The target is a nucleotidyltransferase family protein from Flavobacteriaceae, possibly just one domain of it. The site combines a largely hydrophobic helical surface with an exposed strand edge.

Target sequence: METLAIAKGLKLNDCWVGAGLIRNAVWDSLHQIKTTKRNDIDVVFFDATTLSEALEKEIEAKLIQINPNVKWSVKNQARMHLRNNHKQYSNTENAISYWPETATAIAARLNPNEEIEILAPHGLNDLFNLVVAPTPNFDWNMFQERIEEKQWKKQWKNLKVIQTKEKK

The starting design is an 85-residue minibinder: NDDELRKLIQEGVQNASKSQPKGPPVRFVGNFDKIDPSNPNYDLIRKLQERKKEFEKRSSDDDDDDESFTIKILLTLLIAKLLQQ

Computed backbone of the complex, before any changes:
Amino acid sequence: METLAIAKGLKLNDCWVGAGLIRNAVWDSLHQIKTTKRNDIDVVFFDATTLSEALEKEIEAKLIQINPNVKWSVKNQARMHLRNNHKQYSNTENAISYWPETATAIAARLNPNEEIEILAPHGLNDLFNLVVAPTPNFDWNMFQERIEEKQWKKQWKNLKVIQTKEKK
Amino acid sequence: NDDELRKLIQEGVQNASKSQPKGPPVRFVGNFDKIDPSNPNYDLIRKLQERKKEFEKRSSDDDDDDESFTIKILLTLLIAKLLQQ
């Protein structure tokens, strides 16, 4: 069953599939790497009426039953401001705008007409230009630490990691 | 068939990577009726749309895999990006 169709079937409010799965597909293509099976899938949604982490874990458990070969992450963006020490987000798009990198702050879903919808609050230019830059409000030291941990240039050698904190 | 799709995606990627850093926010739905004929990527966008429709039609027959998802997403992203140029 297709990943977007599975996520739509959850019937969660303002629900999207995002982040690394989409970014990696573009980076693979730009490096002419054959796409390999992905086992990390991020499902994000926004529902301020329920802020339960237990609900997220229940949904993850159901997704694992559907496809146990995938590492599912389900996160209600309405509760993520507490973890990130931000003001409360207004919707999933707003929450995505604070994700670590502009190339990672991208999501997709199936709309009611079975059409693919793309959401990229910081646009697609950095992604297609292989630029790895923090989103405007993401902490610079956390960005540098994340890039050091990820070691993305080992797989995608042409990535252009921003080395200097951008002034506003 | 698959070779033609791969070549078309590569052409799309090459044209999409000619843009400035960052760029405007994107909210895009993959179904639209018209493409502005004055868009410098008009022919390429039309070809990408035709191949996307063909690919979606084939994969709706319950052949669910990660490669099919990746290709559908990539085609949609390319169309969205090229429409902005």
């Amino acid at each position: 069953m297709e990943t977007l169709a599975i996520a739509k079937g959850l019937k969660l409010n303002d629900c999207w599939v995002g982040a690394g799965l989409i970014r990696n597909a573009v980076w693979d293509s730009l490096h002419q790497i054959k796409t390999t099976k992905r086992n990390d899938i991020d499902v994000v949604f926004f529902d301020a009426t329920t802020l339960s982490e237990a609900l997220e874990k229940e949904i993850e458990a159901k997704l694992i039953q559907i496809n146990p070969n995938v590492k599912w992450s389900v996160k209600n963006q309405a509760r993520m401001h507490l973890r990130n020490n931000h003001k409360q987000y207004s919707n999933t798009e707003n929450a995505i705008s604070y994700w670590p990198e502009t190339a990672t702050a991208i999501a997709a879903r199936l709309n009611p007409n079975e059409e693919i919808e793309i959401l990229a609050p910081h646009g697609l230019n950095d992604l297609f230009n292989l630029v790895v830059a923090p989103t405007p409000n993401f902490d610079w030291n956390m960005f540098q630490e994340r890039i050091e941990e990820k070691q993305w240039k080992k797989q995608w050698k042409n990535l252009k990691v921003i080395q200097t904190k951008e002034k506003k | 068939n698959d070779d033609e799709l791969r070549k078309l995606i590569q052409e799309g990627v090459q044209n999409a990577s000619k843009s400035q850093p960052k760029g405007p926010p994107v909210r895009f739905v993959g179904n639209f009726d018209k493409i502005d004929p004055s868009n410098p990527n008009y022919d390429l966008i039309r070809k990408l749309q035709e191949r996307k429709k063909e690919f979606e039609k084939r994969s709706s027959d319950d052949d669910d895999d990660d490669e099919s998802f990746t290709i559908k997403i990539l085609l949609t992203l390319l169309i969205a990006k090229l429409l902005q140029q």

The binder's short strand pairs with the backbone of target Ile116 and Ile118, while its first and third helices meet the helical surface around target Leu30 and Phe128. All structures and binding effects here are predictions from modelled interfaces, not measurements. Each trial makes swaps in the template, the best binder so far, and is compared with it.

## Trial 1

What does Ala16Glu/Phe28Leu do to the starting design? It ranks worse. Glu16 lies against target Asn125, whereas alanine touched Phe128. On the strand, Leu28 keeps the backbone hydrogen bond to target Ile118 but loses the ring's packing against it. Either lost hydrophobic contact could be responsible.

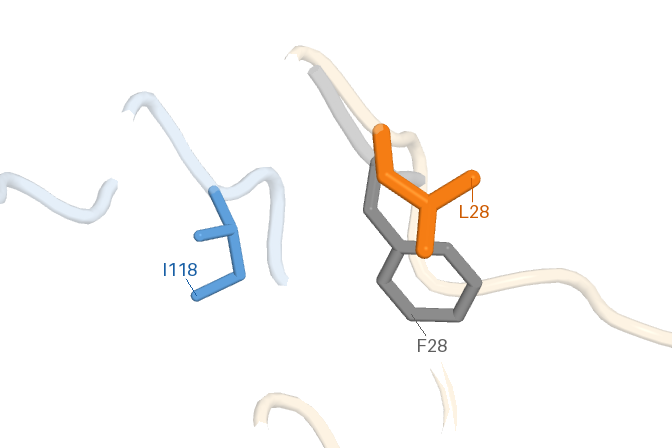
Phe28Leu beside target Ile118, with the old side chain gray, the new one orange and target residues blue. The close-ups each come from a single predicted structure, whose polar contacts are dashed; the text follows the consensus of the predictions, so the two can differ.

## Trial 2

How does Ile9Arg/Lys81Val fare? Predicted binding is essentially unchanged, so the template stays. Position 9 only grazes target Ser29 with either side chain. In the third helix, Val81 gives up lysine's hydrogen bond to target Asn125 but still rests on Leu124 and Phe128, suggesting that a positive charge is dispensable here.

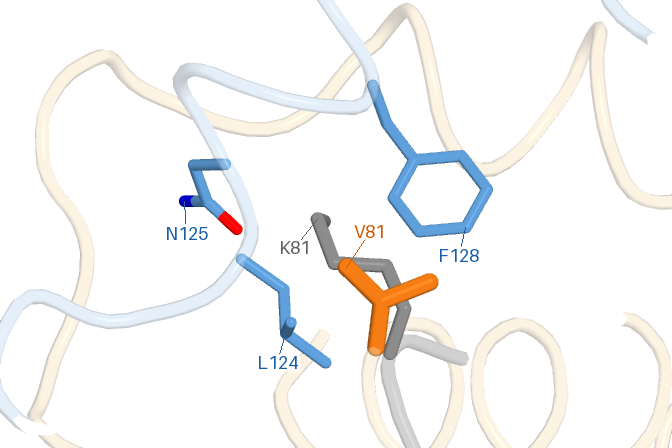
Lys81Val with target Leu124, Asn125 and Phe128.

## Trial 3

And Asp66Glu/Lys81Gln? This pair comes out ahead in the prediction and enters the template. Neutral Gln81 retains both the hydrogen bond to target Asn125 and the packing on Leu124 and Phe128. Glu66 loses aspartate's contacts with target Lys37 and Arg38, while binder Gln10 gains a hydrogen bond to target Ser29. These contacts do not clearly explain the gain.

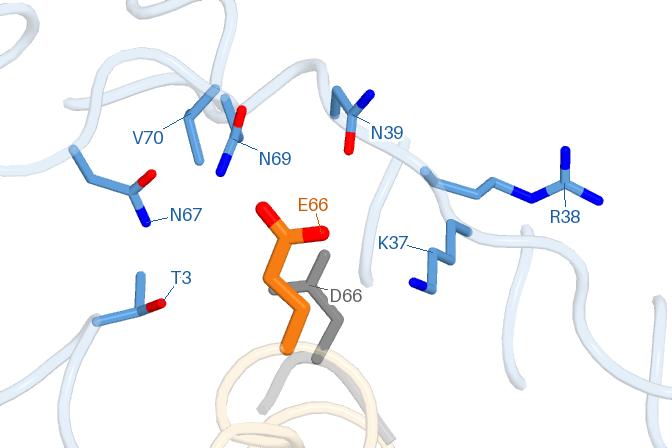
Asp66Glu with target residues including Thr3, Lys37 and Arg38.

## Trial 4

Where does Gln10Ile/Lys52Tyr/Gln81Tyr land? Behind the template in the prediction. Ile10 touches target Gln32 but cannot make glutamine's hydrogen bonds to Ser29. Tyr52 adds packing on target Ile116, and Tyr81 hydrogen-bonds to target Asn129 in place of Asn125. The extra bulk may not repay the polar contacts given up.

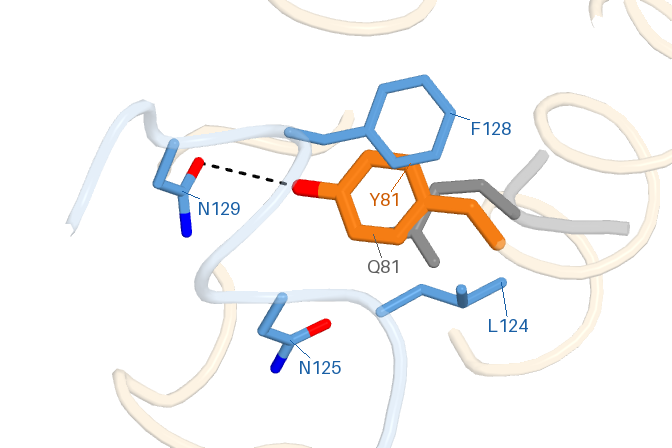
Gln81Tyr with target Leu124, Asn125, Phe128 and Asn129.

## Trial 5

What follows from Arg6Tyr/Ile9Thr/Arg27Tyr? Predicted binding is reduced. Positions 6 and 9 hardly reach the target, which points to the strand. There, Arg27 formed salt bridges with target Glu93 and Glu117. Tyrosine still lies on target Trp16 and hydrogen-bonds to Glu117, but has no charge to offer these acids.

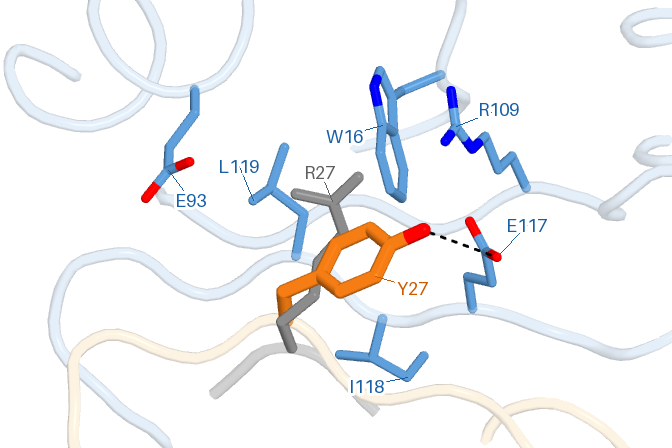
Arg27Tyr with target residues including Trp16, Glu93 and Glu117.

## Trial 6

How does Lys22Ala/Pro25Val/Arg27Lys/Phe69His compare? It ranks worse. Lys27 is positive, yet forms neither of arginine's salt bridges, so reach and shape may matter too. In the loop, Ala22 loses a salt bridge to target Asp126 and Val25 slips off Pro121. His69 hydrogen-bonds to target Glu2 but leaves Thr3 and Leu21. Blame cannot be assigned to one swap.

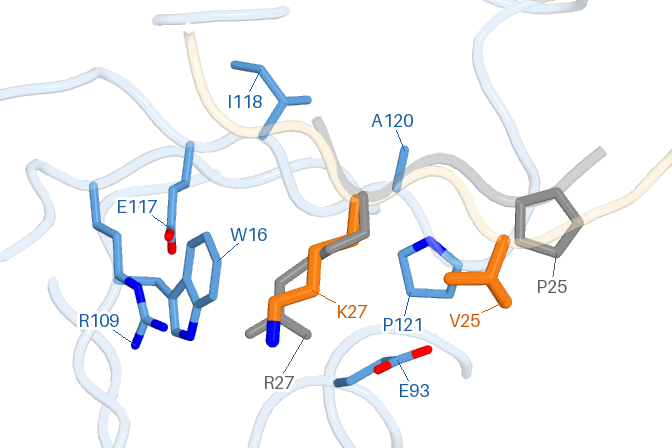
Arg27Lys and Pro25Val with target residues including Glu93, Glu117 and Pro121.

## Trial 7

What about Arg6Lys/Val13Leu/Phe69Met/Leu74Lys? The ranking is about level, and none is kept. Leu13 extends valine's contact with target Leu30 to Ser29 and Phe128. Met69 keeps only target Leu4 among phenylalanine's partners, and Lys74 leaves target Val26, instead touching Ala25 and hydrogen-bonding to Ser29. Gains and losses may cancel.

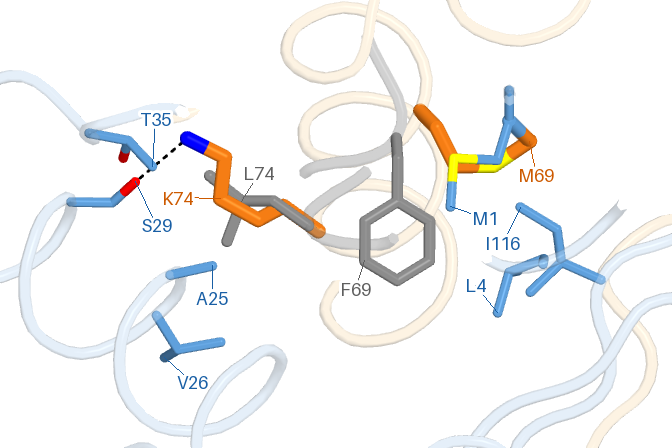
Phe69Met and Leu74Lys with target residues including Leu4, Val26 and Ser29.

## Trial 8

How does the model treat Arg6Leu/Ala16Gln/Arg27Ile? Predicted binding is greatly reduced, and the binder shifts on the target. Ile27 makes a backbone hydrogen bond to target Ile118, but arginine's salt bridges and packing on Trp16 vanish. Gln16 only brushes target Phe128, while Leu6 picks up Gln32. Weakening the strand and first helix together plausibly lets the binder move.

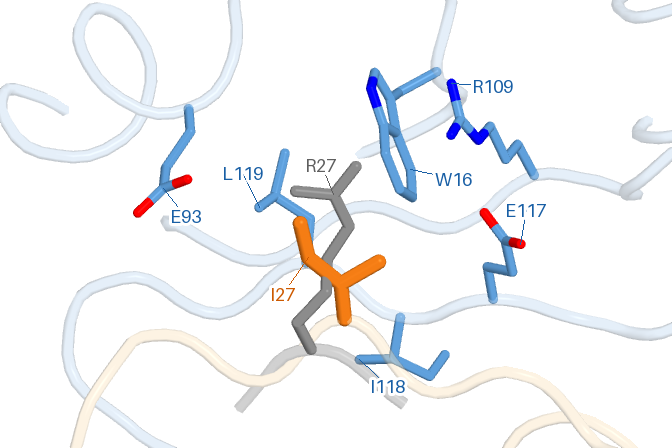
Arg27Ile with target residues including Trp16, Glu93, Glu117 and Ile118.

## Trial 9

What happens with Glu56Ala/Ile73Leu/Leu78Gln/Gln84Glu? It ranks far worse. Leu73 still meets target Ile22, Gln78 still meets target Phe128, and the other two positions had little contact to lose. A polar amide may suit that ring poorly, and the first helix loses contacts with target Ser29 and Leu30, but the size of the drop is not well explained.

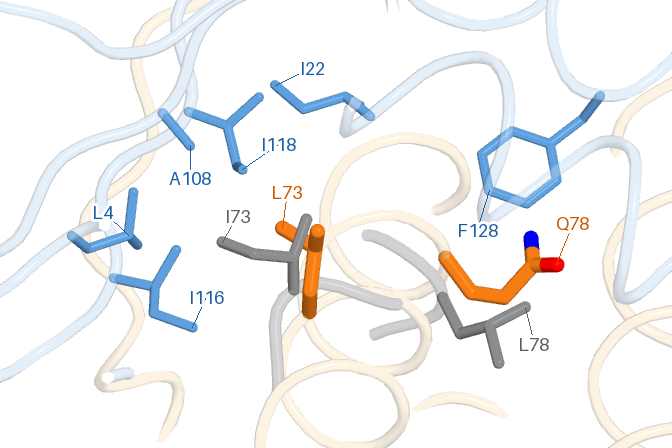
Ile73Leu and Leu78Gln with target residues including Ile22 and Phe128.

## Trial 10

Does Ser19Thr/Lys22Leu/Val26Gln/Thr76Val move the prediction? Hardly at all, and the template stands. Loop positions 19 and 22 let go of the target, including the salt bridge to Asp126, so those contacts appear expendable. Gln26 preserves the backbone hydrogen bond to target Ala120, and Val76 covers target Ile116 and Ile118 as the similarly shaped threonine did.

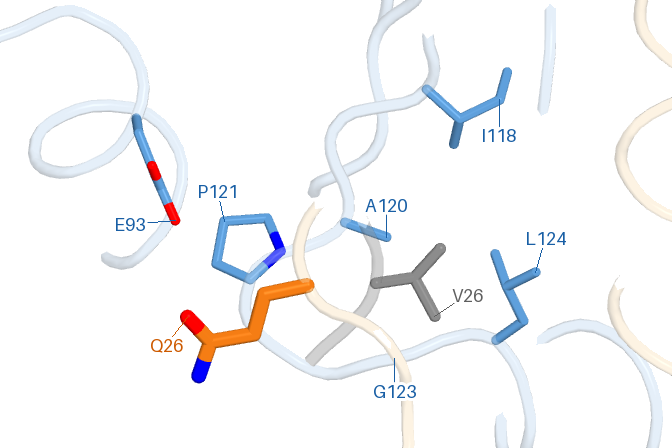
Val26Gln with target residues including Ala120, Pro121 and Leu124.

## Trial 11

What comes of Ser17Ala/Gln81Met? It falls behind in the prediction. Position 17 is marginal before and after. Met81 packs on target Leu124, Asn125 and Phe128 without glutamine's hydrogen bond, and binder Ser19 loses its contacts. The missing bond may contribute, although Val81 lacked it at no evident cost in trial 2.

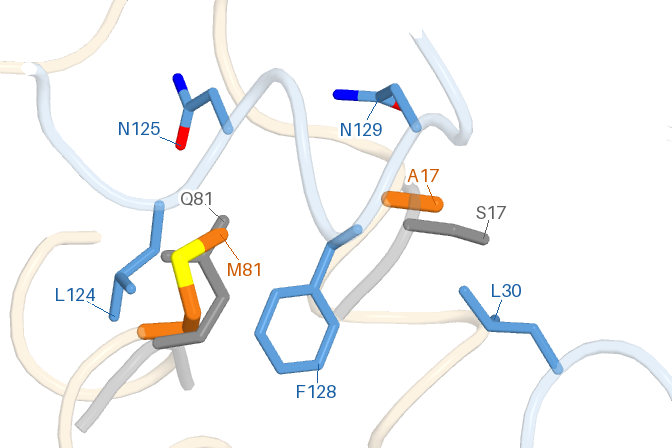
Gln81Met and Ser17Ala with target residues including Asn125 and Phe128.

## Trial 12

Where does Gly23Asp/Val26Lys/Phe69Met/Lys72Arg rank? It ranks better, and all four swaps join the template. Arg72 leaves target Met1 to lie on Ile116 and hydrogen-bond to the Glu114 backbone. Flexible Met69 keeps target Leu4 and now reaches Glu2, Leu110 and Ile116. Lys26 holds the backbone bond to target Ala120, and Asp23 has no steady partner. Methionine made fewer contacts in trial 7, so its fit may depend on its neighbors.

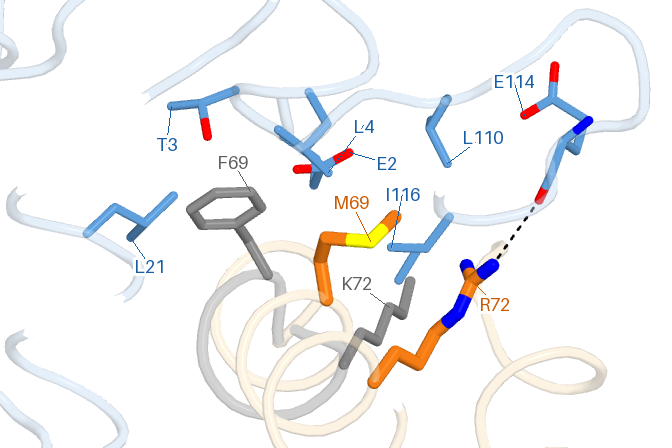
Phe69Met and Lys72Arg with target residues including Leu4, Leu110, Glu114 and Ile116.

## Trial 13

What is the effect of Val13Phe/Ala16Leu/Pro21Thr? Predicted binding is improved, making this the new template. Valine touched only target Leu30, whereas Phe13 spans Ser29, Leu30 and Phe128. Leu16 offers target Phe128 a larger hydrophobic partner, and Thr21 keeps proline's backbone hydrogen bond to target Asn125. Fuller burial of this greasy patch is a likely reason.

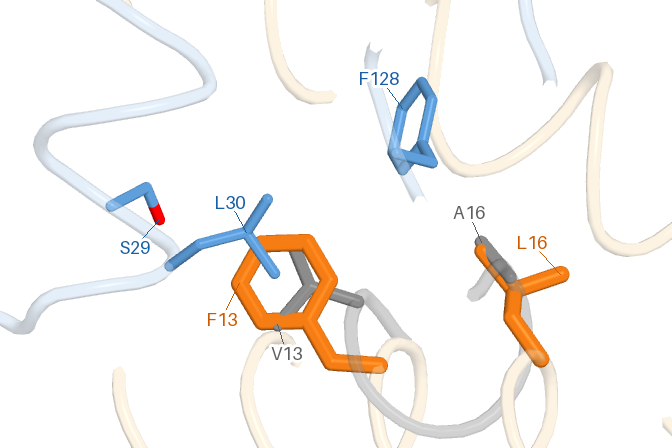
Val13Phe and Ala16Leu with target Ser29, Leu30 and Phe128.

## Trial 14

How does Leu16Ala/Ser17Gly/Gln85Met turn out? It ranks worse. Ala16 still touches target Phe128, and positions 17 and 85 have no steady target contact either way, so contacts say little. Alanine may bury less of the ring, or glycine may loosen the first helix.

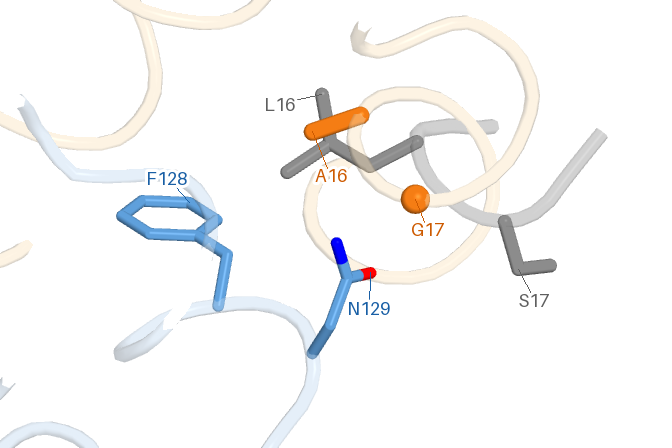
Leu16Ala and Ser17Gly with target Phe128 and Asn129.

## Trial 15

And Lys26Trp/Phe28Val/Ile73Val? This set comes out far behind in the prediction. Backbone pairing survives at 26 and 28, with Trp26 resting on target Ala120 instead of Pro121. But Val28 loses its packing on target Ile118 and Leu124, and Val73 exchanges target Leu4 for Ile116. The two smaller side chains probably leave the interface underfilled.

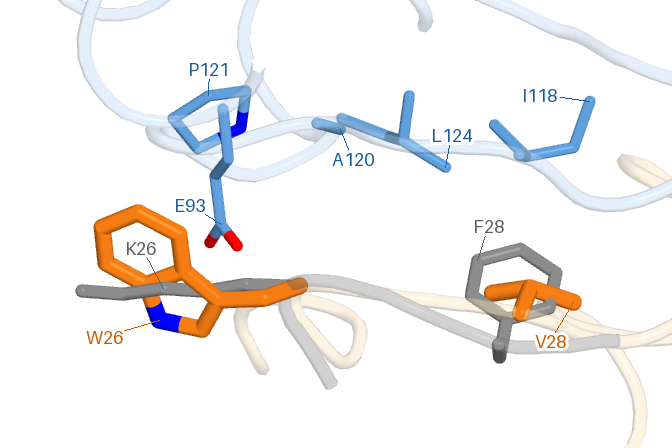
Lys26Trp and Phe28Val with target residues including Ile118, Ala120 and Leu124.

## Trial 16

What does Arg6Lys/Phe13Glu/Asn31Ser/Leu78Ala bring? Predicted binding drops sharply. Glu13 hydrogen-bonds to target Ser29 but puts a charge against hydrophobic Leu30 and Phe128. Ala78 no longer reaches that ring, and Ser31 loses asparagine's hydrogen bond to target Glu115. Poorer cover for target Phe128 is a plausible cause, though no swap is isolated.

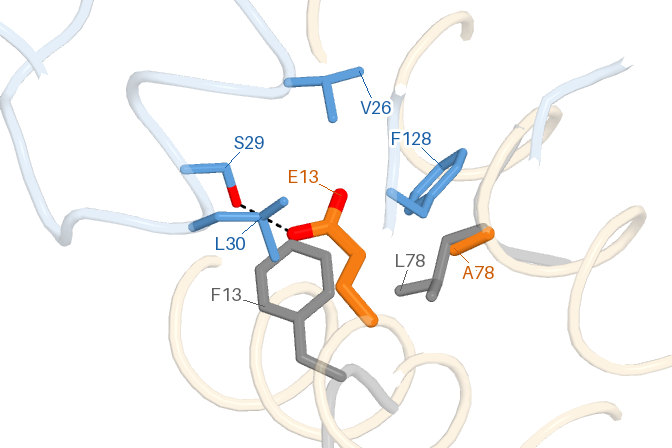
Phe13Glu and Leu78Ala with target Val26, Ser29, Leu30 and Phe128.

## What the target wants

The best design is the template from trial 13, which also carries the swaps of trials 3 and 12. It ranks far better than the start, with a confidently predicted interface.

Final sequence: NDDELRKLIQEGFQNLSKSQTKDPPKRFVGNFDKIDPSNPNYDLIRKLQERKKEFEKRSSDDDDDEESMTIRILLTLLIAQLLQQ

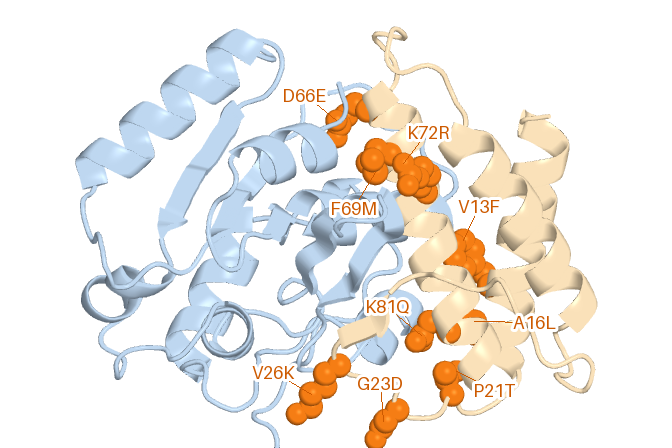
The final complex, with the target pale blue, the binder pale orange and side chains that differ from the start as orange spheres.

The predictions favor generous hydrophobic cover of target Leu30, Leu124 and Phe128, supplied by binder Phe13, Leu16, Leu77 and Leu78. At the polar rim, binder Gln81 combines packing with a hydrogen bond to target Asn125.

Along the target's strand edge, they favor backbone pairing through binder positions 26, 28 and 30, an aromatic ring at 28 over target Ile118, and arginine at 27 beside target Trp16 and Glu117. In the third helix, binder Met69, Arg72 and Ile73 together cover target Leu4, Ile22 and Ile116.

Since swaps always came in groups, these preferences are inferences. Binder loop positions 19 and 22 look tolerant. The predictions argue against replacing Arg27, shrinking Phe28, or putting polar or charged side chains at 13, 16 or 78, next to target Phe128.